The target was a bacterial histidyl-tRNA synthetase from Bacteroidota, the enzyme that attaches histidine to its tRNA; the sequence used may represent only one domain. The site comprised a face of β-strands, together with neighbouring loops and a helix. The binder was a nanobody of 118 residues, and both chains were numbered sequentially, without an antibody numbering scheme. All structures were modelled, and every effect on binding was a prediction drawn from them rather than a measurement.

Target sequence: MRFRRLTEEEFAAVEPEFVKFLSSQGLDAPEWQKVKSENPHMVEYLLDEFSTFFWESTTSRITFLERHTDEDRWVFKFSESRAKVFRLIHKKDGGDPDVYRGEKEFPEEARGREIFLLLEQGLLPCTEDRHKELDKLF

Starting nanobody: QVQLVEYGGGSVQAGGYLRLSCVASGSLYNFLSIGWYRQAPGKERELVASIFLRDFKIYADSVKGRFTISRDNAKNTVYLQMNSLKPEDTAVYYCAALRKRNPDEYYWGQGTQVTVSS

Predicted complex (target, then binder):
């Protein structure tokens, strides 16, 4: 599987979207309860299908991922087939930070998985108002 | 609990080459970042090269084009190939790794001396 199944906590956080997904599959609340009791293979299938849909949708909307600690800051910018990375390392004397750059190419169909792997490591999407600021770095 | 051990330091003439190795006591997949720092006498420790995750490589401008970082996951080893060495590259070289925890855990090797004479 290109992604992973959502955890119970993650499912709970997006329950309205999961209910909408079930409805699109023809399952209202009574029918879903019946499937859960009678057809465990269908339950596993629907959980996996929704999780794949969730991660594909989530990763498709992401352009920037960042991670910030007291010592350094990582920013990744994703295009359709390439990622650029920018790392700042703060100096103890309070001077200008050291700046490091890198990049990686990948097939367009792998973009979602590349972003997913960074999300799994705890990088976060930036807010929309930060896009202009972050673009200047690249 | 993580141990990093550096190998391959030594003395060479300017224009020479060395290859450093860093052997980790566990899988390299456990690290968010692993790479090399150096510290010359009287200077602060600086990043030389690192690998973020599996294949995002970054380099200090001063070594780009001369040094190459790589990893061998089967041997739990990270390498620094240092070519076209200059006296300015003289320093103690440290392997360093970051493991994502709460809070993050940083690990350092003991260091290996590289000396480049003119």
């Amino acid at each position: 599987m290109r992604f992973r199944r959502l955890t119970e906590e993650e499912f709970a956080a997006v329950e309205p979207e999961f209910v909408k997904f079930l409805s699109s599959q023809g399952l209202d609340a009574p029918e879903w309860q019946k499937v859960k009791s009678e057809n465990p293979h269908m339950v596993e299938y629907l959980l996996d299908e929704f999780s794949t849909f969730f991660w594909e949708s989530t990763t498709s909307r992401i352009t920037f991922l960042e991670r910030h600690t007291d010592e350094d800051r990582w920013v990744f910018k994703f295009s359709e087939s390439r990622a650029k990375v920018f790392r700042l390392i703060h100096k103890k004397d309070g001077g200008d930070p050291d700046v490091y750059r890198g990049e990686k190419e990948f097939p367009e169909e792998a973009r979602g998985r590349e972003i997913f792997l960074l999300l799994e490591q705890g990088l976060l999407p930036c807010t929309e108002d930060r896009h202009k600021e972050l673009d200047k770095l690249f | 609990q993580v141990q990093l051990v550096e190998y391959g330091g030594g003395s060479v003439q300017a224009g020479g080459y060395l290859r450093l190795s860093c052997v980790a006591s566990g899988s390299l997949y456990n690290f968010l970042s692993i790479g090399w720092y150096r510290q010359a006498p009287g200077k602060e420790r600086e990043l030389v090269a690192s690998i973020f995750l599996r294949d995002f490589k970054i380099y200090a401008d001063s070594v780009k084009g001369r040094f190459t970082i790589s990893r061998d996951n089967a041997k739990n080893t990270v390498y620094l190939q240092m070519n076209s060495l200059k006296p300015e590259d003289t320093a103690v070289y440290y392997c360093a790794a970051l493991r994502k925890r709460n809070p993050d855990e940083y690990y350092w090797g003991q260091g290996t001396q590289v000396t480049v004479s003119s």

At the outset, the binder's CDR2 residues Phe52, Leu53, Phe56 and Ile58 covered a largely hydrophobic target surface that included Trp74, Phe76 and Leu118. Binder Asp55 and Asp104 formed salt bridges with target Lys104 and Arg67, respectively.

In the first round, S33F+Y106R likely made the nanobody a looser binder. Ser33 in CDR1 had only grazed target Trp74 and Arg87, as Tyr106 in CDR3 had target Thr69 and Glu71. The variant could not be placed with confidence, and such marginal contacts did not explain why.

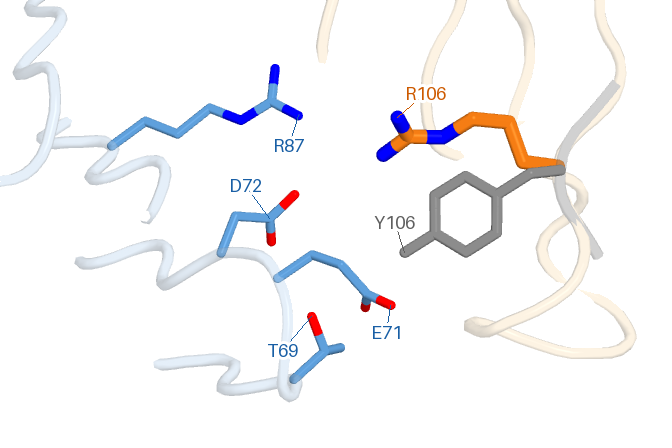
Y106R, with the variant laid onto the earlier pose, near target Thr69, Glu71, Asp72 and Arg87 (old side chain gray, new orange, target residues blue). These views use one predicted model apiece and draw its polar contacts as dashes; only those that persist from model to model count as bonds in the text.

Binding was next evaluated for F56L+K100H, which was predicted to hurt it. Binder Phe56 had rested against target Phe76, Ala83 and Lys104, and CDR3 Lys100 against target Gln121. No reliable pose emerged. Leucine may have filled the space of the ring poorly, although the histidine could equally have been responsible.

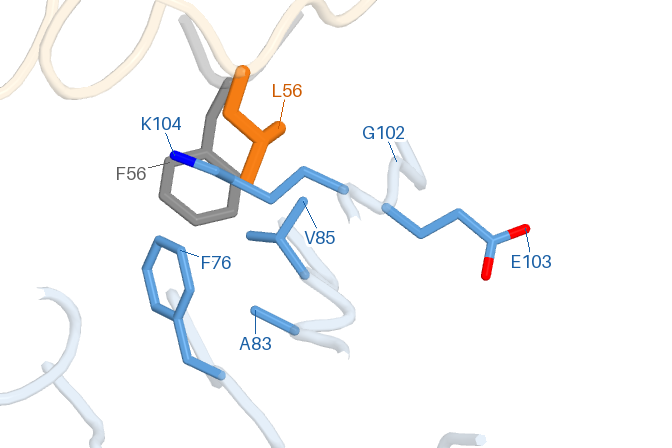
F56L beside target Phe76, Ala83, Val85 and Lys104.

F56Y, in the third round, was a large predicted upgrade and became the running best. Tyrosine kept the packing against target Phe76 and Lys104, exchanged Ala83 for Val85 and Leu118, and formed a hydrogen bond with Glu114, while binder Leu32 lost contact with target Gln121. A hydrophobic pocket with a carboxylate at its edge appeared well suited to an aromatic ring tipped with a hydroxyl.

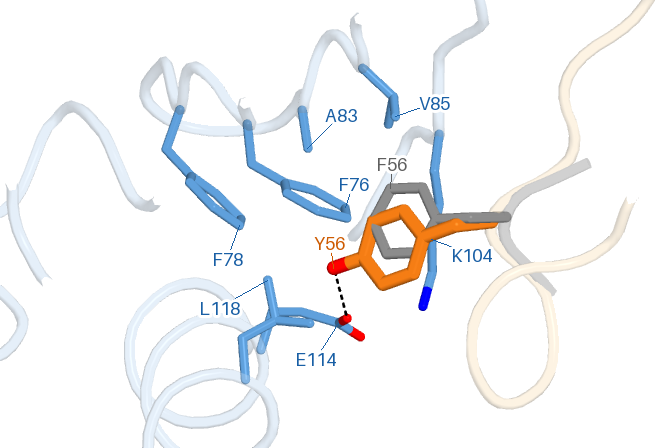
F56Y among target Phe76, Val85, Lys104, Glu114 and Leu118.

R99D likely made the binder far looser than the running best. Neither residue at this CDR3 position touched the target consistently. Elsewhere, binder Lys100 lost a hydrogen bond to the backbone of target Gln121, binder Arg54 approached the like-charged target Lys104, and the backbone of binder Pro103 gained a hydrogen bond to target Arg67. The charge reversal may therefore have acted indirectly, through the shape of the loop.

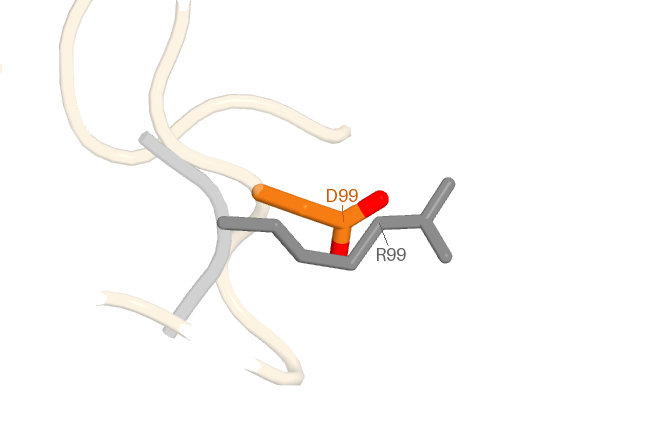
R99D, with no target residue close enough to be drawn.

In round five, D55T+Y56F hurt predicted binding severely. Binder Asp55 had paired with target Lys104 and Tyr56 had bonded to target Glu114, and neither interaction survived. The nanobody adopted a different pose, with Phe56 against target Thr58 and Arg61 and Thr55 brushing target Cys126 and Thr127. The two polar links may together have helped to orient CDR2.

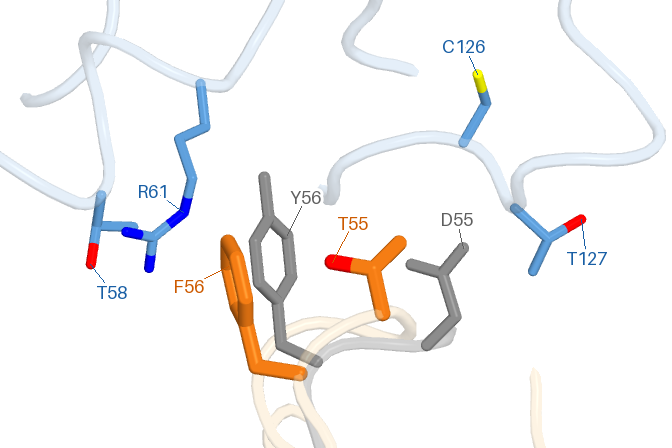
D55T+Y56F near target Thr58, Arg61, Cys126 and Thr127, with the old binder laid onto the new pose.

R54A+I58V was a predicted upgrade and was carried forward. Binder Arg54 had made no stable contact, whereas Ala54 formed a backbone hydrogen bond to target Lys104, perhaps helped by the removal of a positive charge. The shorter Val58 retained target Val85, Tyr100 and Arg101 but released Trp74 and Arg87. Binder Leu32 and Ser33 settled against target Trp74 and Tyr56 reached target Phe78, although Phe52 and Leu53 withdrew from target Leu118. Neither replacement could be credited alone.

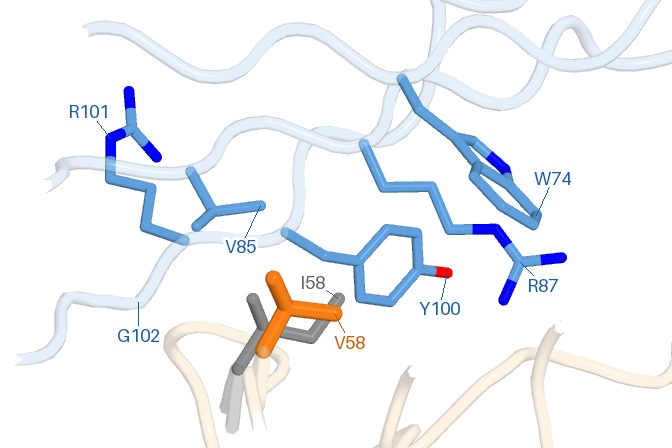
I58V beside target Trp74, Val85, Arg87, Tyr100 and Arg101.

In round seven, L32A+D55S likely loosened binding. Binder Leu32 had packed against target Arg67 and Trp74, while alanine scarcely reached Arg67. Ser55 formed a hydrogen bond with target Lys104, which Asp55 had by then only skimmed, but the backbone bond from binder Ala54 was lost. The reduced hydrophobic cover from CDR1 may have outweighed the contacts gained.

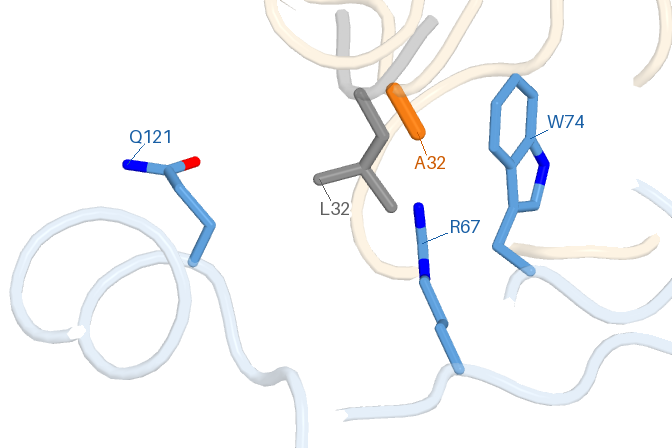
L32A near target Arg67, Trp74 and Gln121.

Evaluation of L32I+Y56P indicated severe harm to predicted binding. No dependable pose remained in which to follow the contacts of Leu32 with target Arg67 and Trp74, or of Tyr56 with its pocket. Proline lacks both the aromatic ring and the hydroxyl, and it constrains the backbone, making it the more plausible cause, though an unproven one.

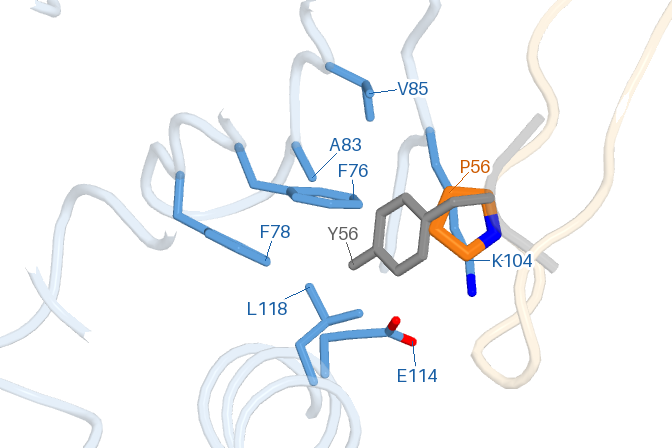
Y56P among target Phe76, Phe78, Ala83, Val85, Lys104, Glu114 and Leu118.

S50T+F52I, both in CDR2, amounted to a predicted downgrade. Thr50 lost the hydrogen bond that serine had made to target Arg87, while Ile52 still packed against target Trp74 and Phe76. Binder Asp55 regained its salt bridge, but Ala54 lost its backbone bond and Tyr56 slipped from target Phe78 and Ala83. The β-branched side chains may have disturbed the seating of the loop.

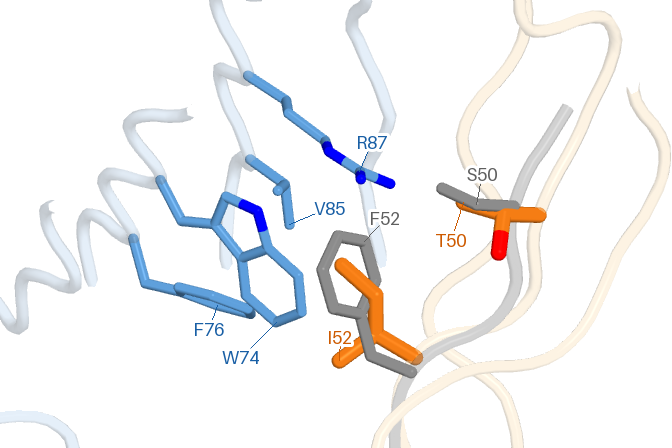
S50T+F52I beside target Trp74, Phe76, Val85 and Arg87.

In round ten, F52Y likely gave a looser binder than the running best. Tyrosine retained target Trp74 and Phe76 and added Leu118 and Leu123, but binder Leu32, Ser33 and Leu98 all lost contact with Trp74. The hydroxyl formed no evident hydrogen bond, and burying it unpaired may have cost more than the new packing returned.

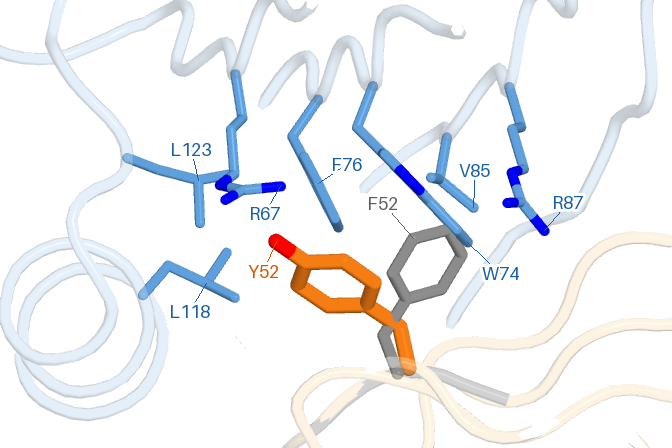
F52Y among target Trp74, Phe76, Leu118 and Leu123.

S50G neither helped nor hurt predicted binding appreciably, and it was not retained. Glycine gave up the hydrogen bond to target Arg87, but framework Tyr37 formed one instead. Binder Phe52 gained target Leu118 and Leu123, while CDR1 lost target Trp74 and Ala54 lost its backbone bond. These exchanges seemed to cancel, suggesting that the serine hydroxyl was dispensable.

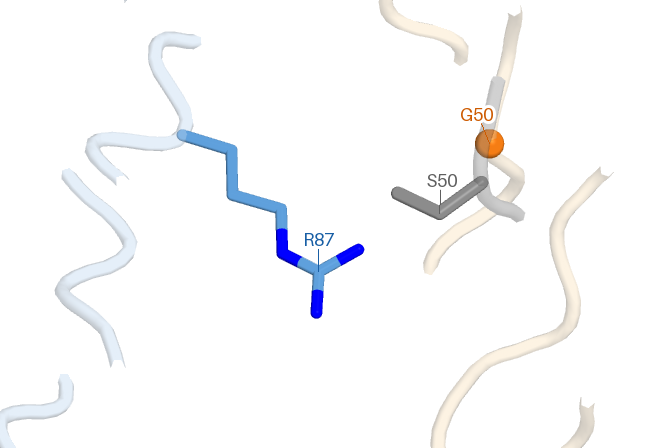
S50G near target Arg87.

Y56M+D104W was a large predicted downgrade. It removed both the binder tyrosine that bonded to target Glu114 and the CDR3 aspartate that paired with target Arg67. Neither new side chain could reproduce those interactions, and the modelled pose became unreliable.

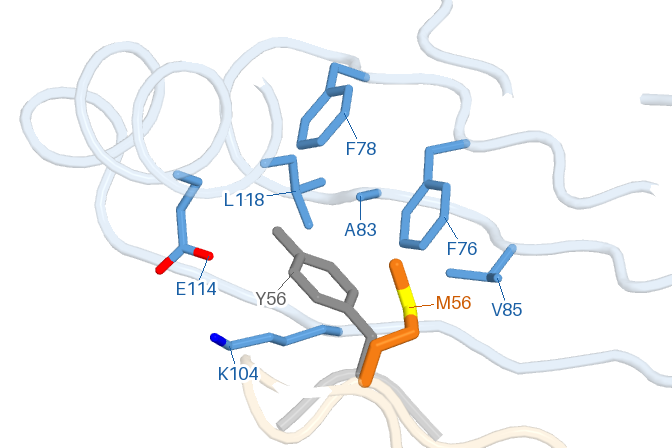
Y56M, with the variant laid onto the earlier pose, near target Phe76, Phe78, Lys104, Glu114 and Leu118.

In round thirteen, Y56F+D104S likely made the binder much looser. Phe56 preserved all of the tyrosine's packing but lacked the hydrogen bond to target Glu114, and binder Ser104 made no lasting contact in place of the salt bridge to target Arg67. Together with round three, this suggested that the hydroxyl mattered, although the share due to the salt bridge remained unresolved.

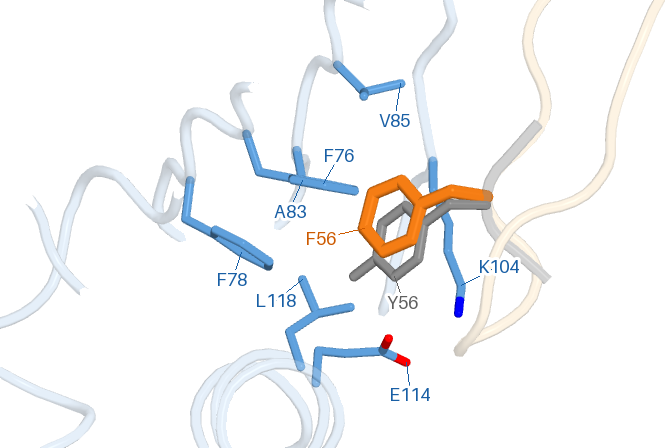
Y56F among target Phe76, Phe78, Val85, Lys104, Glu114 and Leu118.

Binding was then evaluated for S33Y+A54W, which was predicted to help and became the running best. Where Ser33 had touched target Trp74, tyrosine packed against Trp74 and Arg87 and formed hydrogen bonds with Asp72 and Arg87. Trp54 kept the backbone bond to target Lys104 and added packing against Leu117 on the helix. Binder Tyr37 also bonded to target Arg87, while Leu32 and Leu98 left target Trp74 and Tyr106 lost a bond to target Asp72. Both larger rings appeared to find complementary surface, but their contributions were not separated.

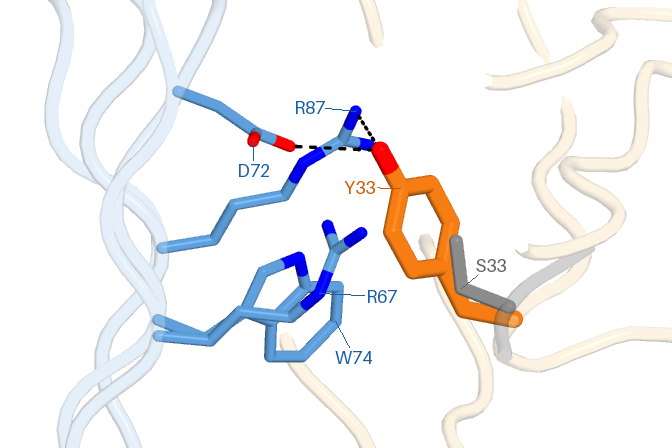
S33Y beside target Arg67, Asp72, Trp74 and Arg87.

Y56M alone, in round fifteen, was a large predicted downgrade. Without the tyrosine's packing and its bond to target Glu114, the binder could not be positioned confidently. A flexible hydrophobic chain thus seemed an inadequate substitute, even with binder Asp104 intact.

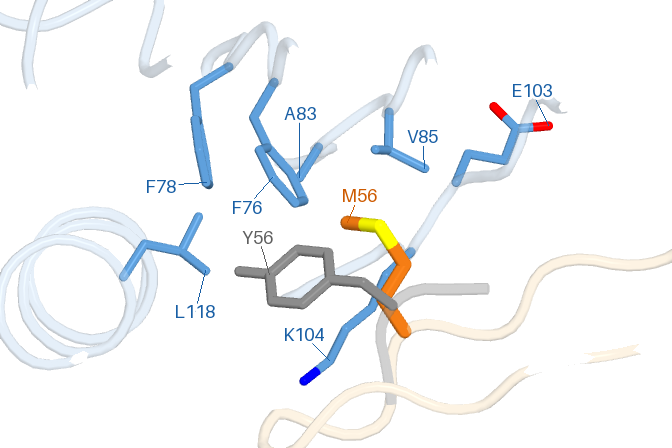
Y56M near target Phe76, Phe78, Ala83, Val85, Lys104 and Leu118.

The best design overall came from round fourteen and differed from the start by S33Y+R54W+F56Y+I58V. It was predicted to bind far better than the starting nanobody, through a confidently modelled interface.

Final nanobody: QVQLVEYGGGSVQAGGYLRLSCVASGSLYNFLYIGWYRQAPGKERELVASIFLWDYKVYADSVKGRFTISRDNAKNTVYLQMNSLKPEDTAVYYCAALRKRNPDEYYWGQGTQVTVSS

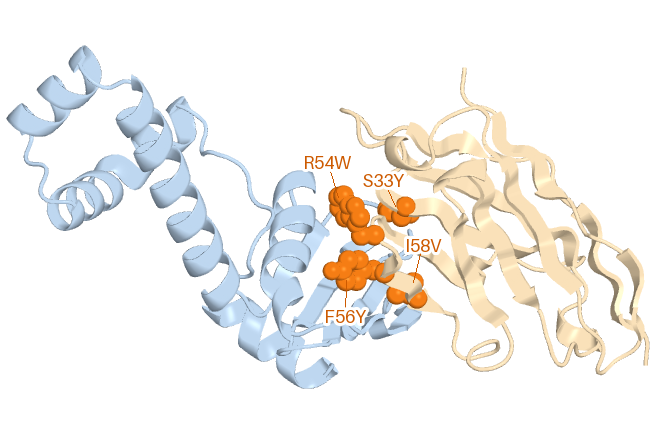
The final complex, with the target pale blue, the binder pale orange and the side chains that differ from the start as orange spheres.

Above all, the predictions favoured tyrosine at binder position 56, its ring among target Phe76, Phe78, Val85 and Leu118 and its hydroxyl bonded to Glu114. They also favoured phenylalanine at 52, over target Trp74 and Phe76. Tyrosine at 33, facing target Asp72 and Arg87, and tryptophan at 54, against target Leu117, were supported as a pair, while valine at 58 was supported only alongside the removal of binder Arg54. The best design kept binder Leu32 and Asp104 against target Arg67, as well as Asp55, and position 50 tolerated serine or glycine. The changes most clearly disfavoured were any departure from Tyr56 that was tried, a hydroxyl on the ring at 52, and aspartate in place of binder Arg99, despite that residue's lack of steady contact with the target.